Minibinder design against a WXG100 family protein

The target is a WXG100 family type VII secretion target from Gammaproteobacteria.

Target sequence: MNKLNNITLTEYDFRQLNLMKETLGAYVENKIPLNVLIDRLRDLLDCLQDVNNEWKEQFYEHWLSLEQVYAVALDRNEPQSQYESYINDSVKGMDSLLGL

Starting binder, the first template: SKKRKRRIRKALKSYRRNKGMKKSLIKRVKKLRKKGYSKKLIILIIKRGSLAPLFAEFLADELKNLSEDDFDEALDNAEDILEDKAEEYEEELN

Co-folded model of the target and the binder:
């Protein structure tokens, strides 16, 4: 699946996508916590201007999975580690979509 | 006012650009509601998940004081509720 290659990226959107990749990497390297990852990715995704809607929807589905896990764990007073496989699946999906 | 109209134009542009993401959000929260998650949790996810804050706050306000049955009905109609608000804003800009 070659979704970003089907789009002419503006210089602005290219920079935003790189920031999203850096943010995801920081989470994988344990430099930022999950809630910071979730908030930063939402804000960066919202800034994208000319990235194709199919790509954004696919990324957003993975983002929603992270948000759901975080919100549910907080609501139930459960540790994040209880949902680790769901978090990892979403991070993998996001990493794949950002594989520029 | 000119300031208000600029805020509305920005919000409408974002809302229309992110139609698929709005659908994904609403579909997800409806699934969670069917699994028995609380009104409070659903509203939190709606507020945090929207890429068009003016519309997210509007929908959250529409939902926050409803009975369990009215909440479920409003959630089932959420896309229409948002679209009606968008049309109202477009008429205001006329």
């Amino acid at each position: 699946m070659n979704k970003l290659n089907n789009i002419t990226l503006t210089e602005y959107d290219f920079r935003q996508l790189n920031l999203m990749k850096e943010t995801l990497g920081a989470y994988v390297e344990n430099k930022i916590p999950l809630n910071v990852l979730i908030d930063r990715l939402r804000d960066l995704l919202d800034c994208l201007q000319d990235v194709n809607n199919e790509w954004k929807e696919q990324f957003y589905e993975h983002w929603l999975s992270l948000e759901q896990v975080y919100a549910v764990a907080l609501d139930r007073n459960e540790p994040q580690s209880q949902y680790e496989s769901y978090i990892n699946d979403s991070v993998k999906g996001m990493d794949s979509l950002l594989g520029l | 006012s000119k300031k208000r109209k600029r805020r509305i134009r920005k919000a409408l542009k974002s809302y229309r650009r992110n139609k698929g993401m709005k659908k994904s959000l609403i579909k997800r929260v409806k699934k969670l509601r069917k699994k028995g998650y609380s009104k409070k949790l659903i509203i939190l996810i709606i507020k945090r998940g929207s890429l068009a804050p003016l519309f997210a706050e509007f929908l959250a306000d529409e939902l926050k004081n409803l009975s369990e049955d009215d909440f479920d009905e409003a959630l089932d109609n959420a896309e229409d509720i948002l679209e009606d608000k968008a049309e109202e804003y477009e008429e205001e800009l006329n």

All structures and binding changes here are computed predictions, not measurements.

Engagement of the target by the Gly20His and Met21Trp variant is predicted to stay about the same. In binder helix 2, His20 rests against target Asn53 and Glu57, where glycine only grazed Glu57. Trp21 keeps methionine's contact with target Tyr60 but loses Lys56. The gains and losses may cancel, and the template, which only an improved variant replaces, is unchanged.

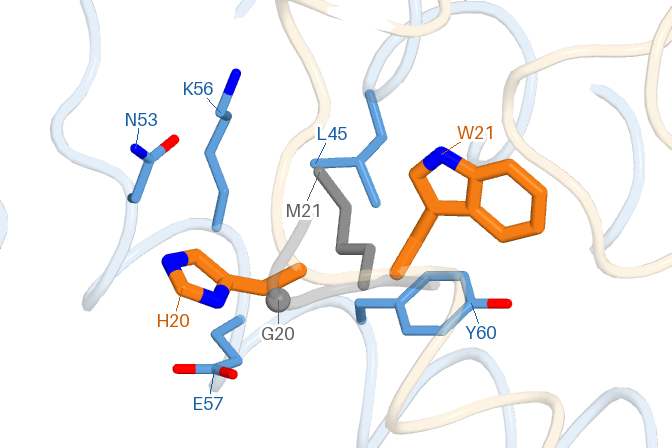
Met21Trp and Gly20His near target Asn53, Lys56, Glu57 and Tyr60, with old side chains gray, new ones orange and target residues blue. These views use one predicted model apiece and draw its polar contacts as dashes; a bond that most other predictions lack is treated as absent in the text.

With Arg28Met and Arg48Glu, the binder is expected to bind far less readily. In the template, Arg28 in helix 2 pairs with target Glu61, and Arg48 in helix 3 with target Asp39 and Glu67. The variant cannot be placed reliably, plausibly because it removes one positive charge and reverses another opposite an acidic surface.

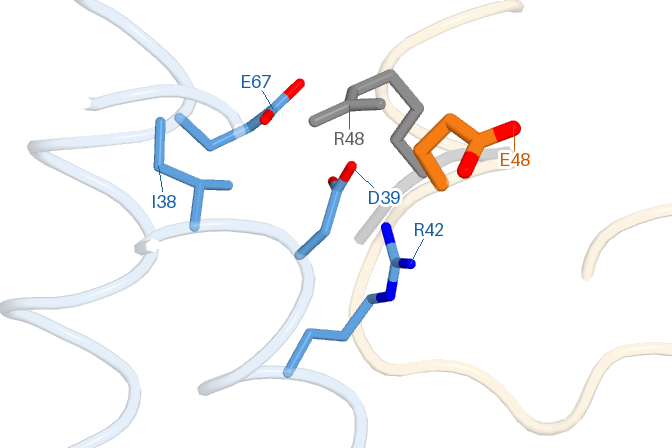
Arg48Glu overlaid on the template's pose, near target Asp39, Arg42 and Glu67.

For Ser14Val, Leu25Tyr, Tyr37Gly and Leu41Phe, the prediction is much weaker binding than the template's. Glycine removes the loop side chain that lay against target Val72 and Arg76, while bulkier rings replace the leucines on target Tyr60 and Ala71. No dependable complex emerges, so lost packing and crowding are only possible causes.

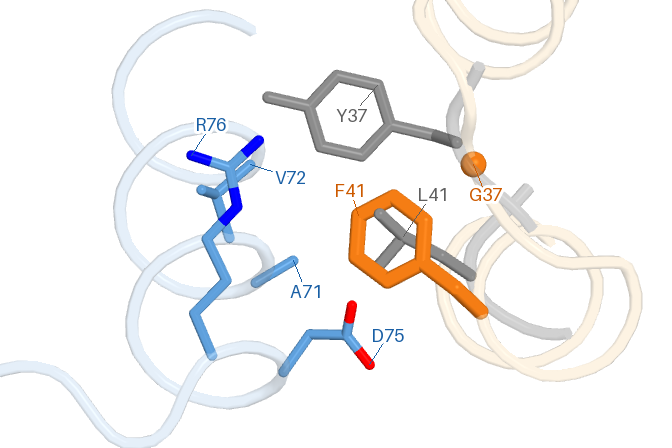
Leu41Phe and Tyr37Gly with target Ala71, Val72, Asp75 and Arg76.

Modelled engagement by the Arg28Ile and Leu51Met variant wanes. Ile28 still touches target Leu64 but cannot make arginine's salt bridge to Glu61 or its hydrogen bonds to Ser65 and Gln68. Met51, in a binder loop, adds target Arg42 to its contacts with Asp46 and Tyr60, which apparently does not make up the loss.

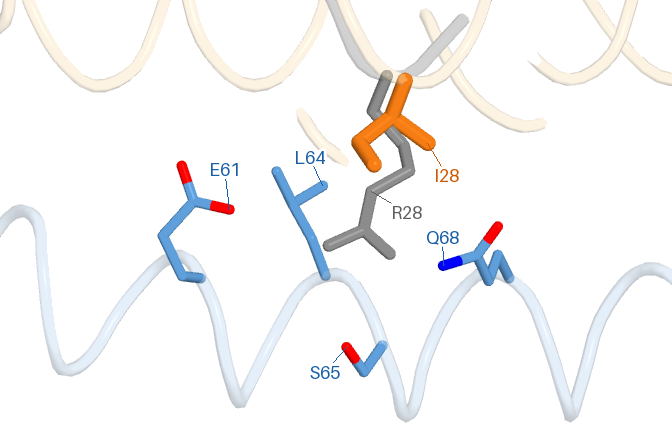
Arg28Ile with target Glu61, Leu64, Ser65 and Gln68.

Carrying Leu25Tyr, Leu32Phe, Tyr37His and Leu51Ala, the binder is predicted to bind far less readily. Rings replace the leucines on target Tyr60 and Gln68, histidine shortens the side chain facing Val72, and Ala51 offers little to cover Asp46 and Tyr60. The fit may suffer at several points, but the variant's placement is too uncertain to tell.

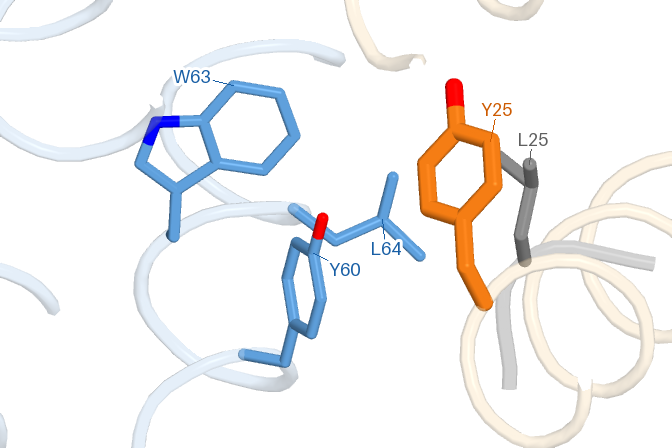
Leu25Tyr with target Tyr60, Trp63 and Leu64.

For Gly20Asn and Lys40Arg, computed binding improves on the template's. Lys40 in binder helix 3 had no stable target partner, whereas Arg40 forms a salt bridge with target Asp75, perhaps helped by its longer reach. Asn20 only brushes target Asn53 and Glu57, and binder Arg17 now pairs with target Asp46. Neither substitution is tested alone, and both enter the template.

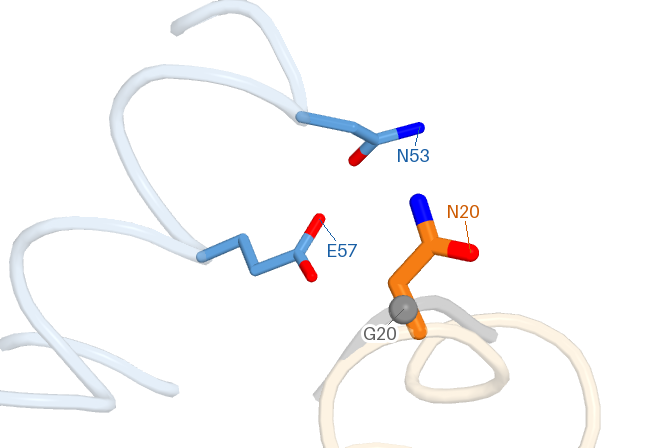
Gly20Asn with target Asn53 and Glu57.

Predicted engagement by the Asn18Ser, Met21Glu, Leu25Val and Tyr37Asp variant falls sharply. In the template, Asn18 hydrogen bonds to target Asp46, Met21 lies on Lys56 and Tyr60, Leu25 on Leu64, and Tyr37 on Val72. No trustworthy arrangement is found, but two new carboxylates probably suit these packing sites poorly, especially with target acids nearby.

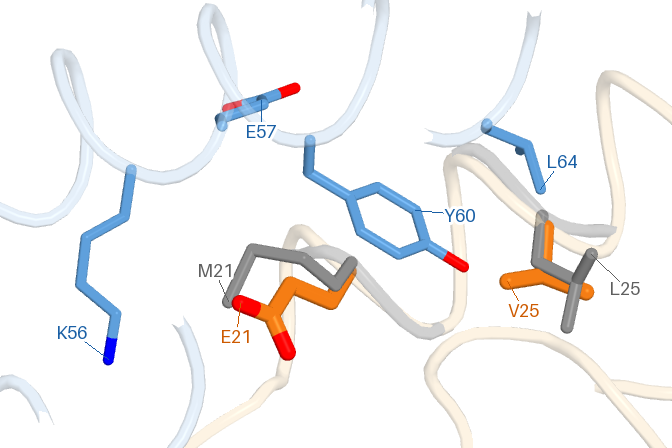
Met21Glu and Leu25Val overlaid on the template's pose, near target Lys56, Glu57, Tyr60 and Leu64.

With Leu41Val and Leu44Ile in helix 3, the binder is expected to bind less readily. The shorter Val41 keeps target Val72 and Asp75 but loses Ala71, while Ile44 extends from Ala71 to Leu74 and Asp75. Binder Leu25 leaves target Leu64, and binder Arg28 loses its hydrogen bond to the Glu61 backbone, suggesting a shift in how the helices sit.

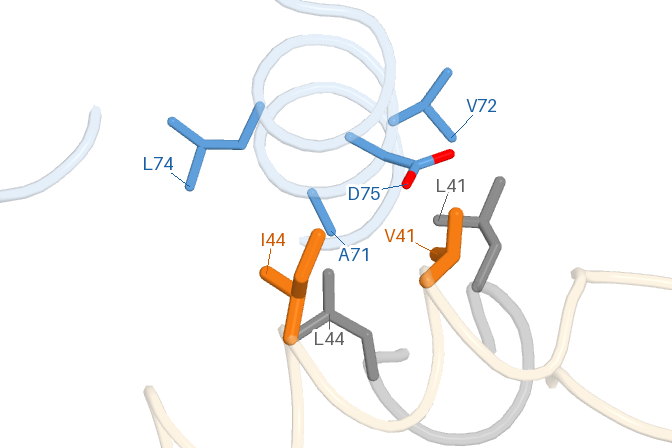
Leu41Val and Leu44Ile with target Ala71, Val72, Leu74 and Asp75.

For Arg48Tyr and Leu51Arg, modelled binding is far weaker than the template's. Tyrosine cannot keep the salt bridge to target Glu67, and Arg51 brings a positive charge where leucine lay against target Arg42 and Tyr60. Lost attraction and new repulsion are plausible, though the bound geometry is unresolved.

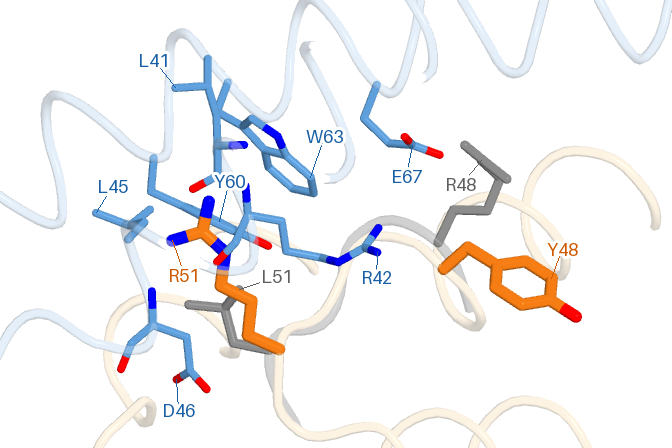
Arg48Tyr and Leu51Arg overlaid on the template's pose, near target Arg42, Asp46, Tyr60 and Glu67.

Computed engagement by the Met21Leu, Leu25Lys, Arg28Leu and Leu44Arg variant drops steeply. Charged side chains replace the leucines on target Leu64 and Ala71, while Leu28 cannot supply arginine's polar bonds to Glu61, Ser65 and Gln68. These mismatches seem likelier causes than the mild change at binder position 21, but there is no reliable complex to confirm it.

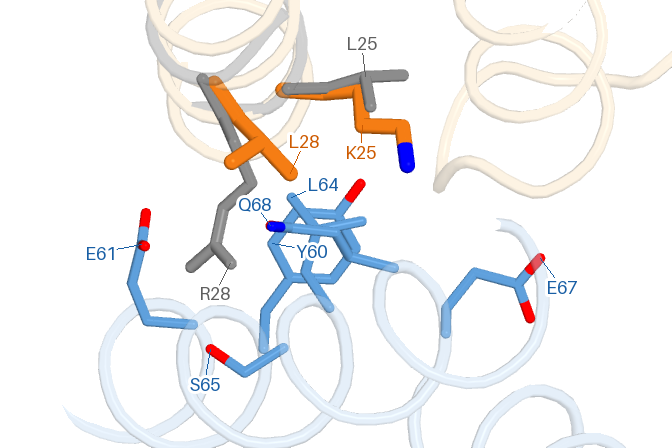
Arg28Leu and Leu25Lys overlaid on the template's pose, near target Glu61, Leu64, Ser65 and Gln68.

Given Met21Tyr and Arg28Tyr, the binder is predicted to bind much less readily. A rigid ring replaces the flexible methionine on target Lys56 and Tyr60, and neutral Tyr28 cannot form a salt bridge with target Glu61. The variant finds no clear placement. Since tryptophan was tolerated at position 21, losing Arg28 is the stronger suspect.

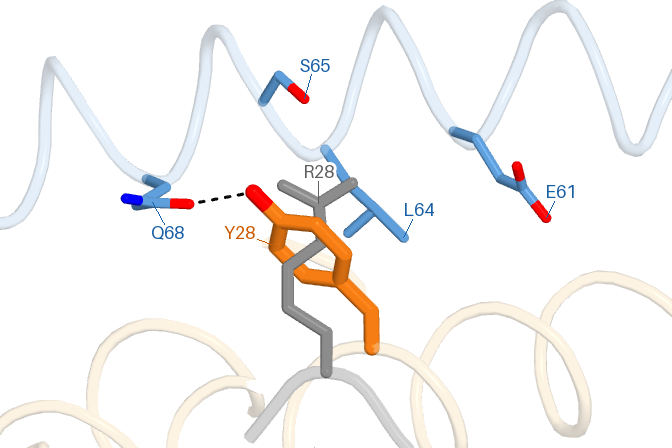
Arg28Tyr with target Glu61, Leu64, Ser65 and Gln68.

For Arg17Tyr and Ser24Arg, the prediction is weaker binding than the template's. Tyr17 in binder helix 1 trades the salt bridge with target Asp46 for hydrogen bonds to the backbone of Leu48 and Gln49. Arg24 replaces serine's hydrogen bonds to target Glu57 and Glu61 with salt bridges, and binder Leu25 loses target Leu64. Added charge pairs evidently do not guarantee a gain.

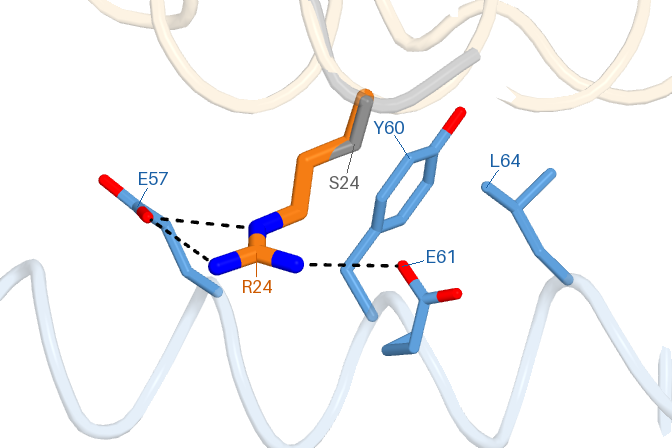
Ser24Arg with target Glu57, Tyr60, Glu61 and Leu64.

Engagement by the Arg17Lys and Arg48Phe variant is expected to wane greatly. Lysine retains the charge that paired with target Asp46, but phenylalanine gives up the one that paired with Glu67. This points toward position 48, although the complex is too uncertain to separate the two.

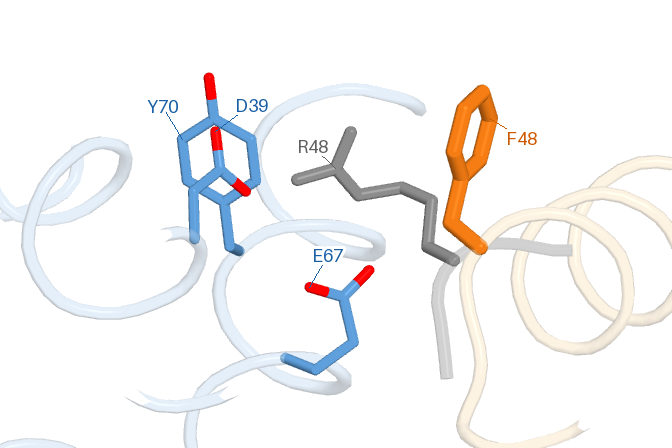
Arg48Phe overlaid on the template's pose, near target Asp39, Glu67 and Tyr70.

With Asn20Lys, Leu25Tyr, Arg28Asn and Tyr37Arg, the modelled binder binds far less readily. Asn28 is uncharged and probably too short to span target Glu61, Ser65 and Gln68. The side chains that lay on target Leu64 and Val72 also change, and without a credible pose the blame cannot be divided.

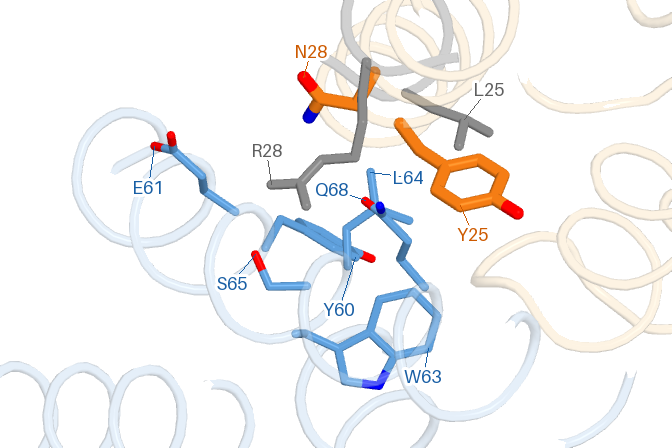
Arg28Asn and Leu25Tyr with target Tyr60, Glu61, Leu64, Ser65 and Gln68.

For Met21Leu, Leu41Val, Pro53Leu and Ala56Gly, predicted binding is stronger than the template's. Leu21 keeps target Lys56 and Tyr60 and adds Glu57. Leu53 in binder helix 4 reaches target Arg42, where proline had no lasting contact. Val41 retains only target Asp75, and Gly56, like alanine, stays off the interface. The new leucine packing may explain the gain, though no substitution is isolated. All four enter the template.

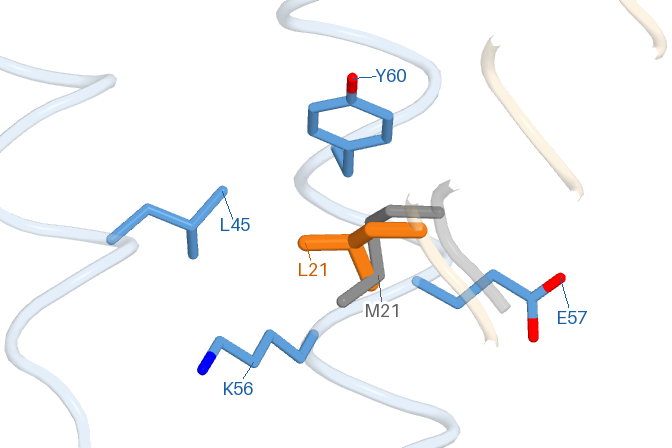
Met21Leu with target Leu45, Lys56, Glu57 and Tyr60.

Computed engagement by the Ser24Ala, Leu25Met, Arg28Ile and Leu32Phe variant declines. Met25 and Phe32 preserve contact with target Tyr60 and Gln68. Ala24 and Ile28 also still touch the target, but lose the polar bonds to Glu57, Glu61, Ser65 and Gln68, which packing alone seems unable to replace.

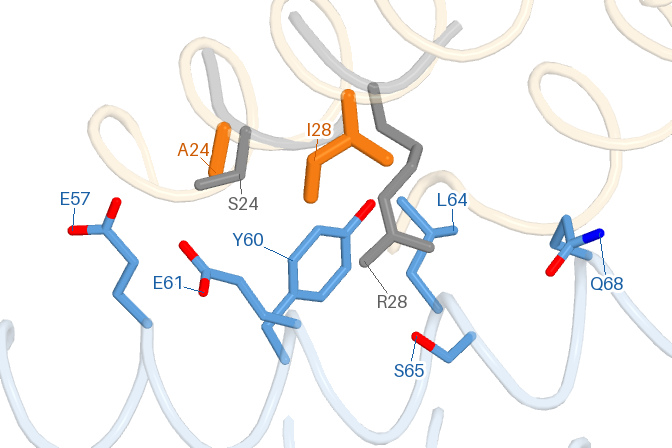
Arg28Ile and Ser24Ala with target Glu57, Tyr60, Glu61, Ser65 and Gln68.

Carrying Leu21Met, Arg28Lys, Leu44Tyr and Gly49Ser, the binder is expected to bind far less readily. Lys28 keeps target Leu64 and Gln68 but loses Glu61 and Ser65, suggesting that charge alone cannot replace arginine's forked hydrogen-bonding group. Met21 has the same partners as leucine. Tyr44 adds target Leu74 and Ser49 adds Trp63, so extra bulk may also disturb the fit.

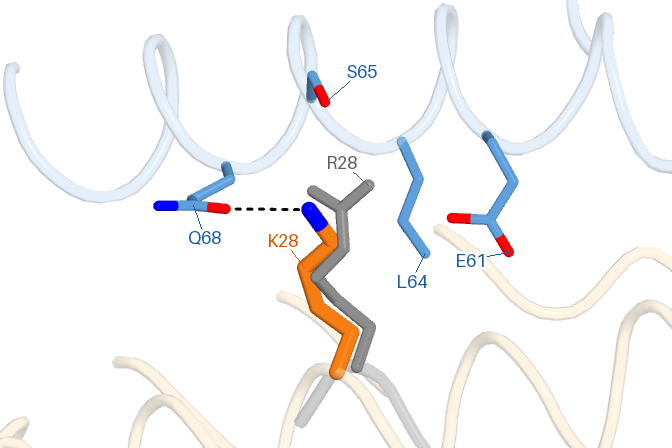
Arg28Lys with target Glu61, Leu64, Ser65 and Gln68.

For Leu21Ile and Leu32Met, modelled binding is about the same as the template's. Ile21 holds target Lys56 and Tyr60 but drops Glu57, and Met32 stays on target Gln68. Both sites appear to accept similar nonpolar side chains, and the template stands.

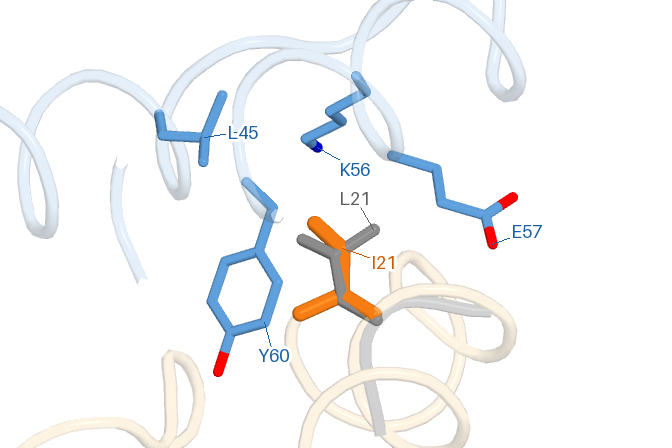
Leu21Ile with target Leu45, Lys56, Glu57 and Tyr60.

The best design, predicted to bind better than the start, carries Gly20Asn, Met21Leu, Lys40Arg, Leu41Val, Pro53Leu and Ala56Gly: SKKRKRRIRKALKSYRRNKNLKKSLIKRVKKLRKKGYSKRVIILIIKRGSLALLFGEFLADELKNLSEDDFDEALDNAEDILEDKAEEYEEELN

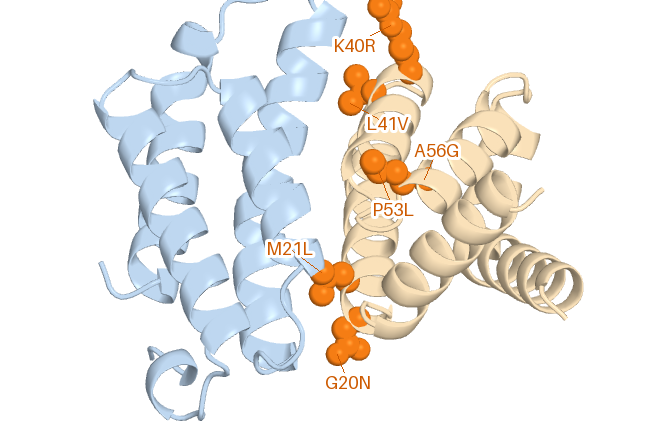
The final complex, with the target pale blue, the binder pale orange and side chains that differ from the start as orange spheres.

The predictions favor a binder that meets this target's acidic residues with arginines: Arg17 at Asp46, Arg28 at Glu61, Arg40 at Asp75, and Arg48 at Asp39 and Glu67. Every variant replacing Arg28 or Arg48 fares worse, even with lysine at 28, though each also carries other substitutions. A small hydrogen-bonding Ser24 suits target Glu57 and Glu61.

Between these polar anchors, the predictions favor nonpolar side chains at binder positions 21, 25 and 51 around target Tyr60, at 44 and 45 on Ala71, and at 53 on Arg42, with Tyr37 on target Val72 and the Gly49 backbone bonded to Tyr60. Positions 20, 21 and 32 allow some variety. The combinations to avoid are those that put charges at packing sites, place tyrosine at 25, remove Tyr37 or give up the anchoring arginines.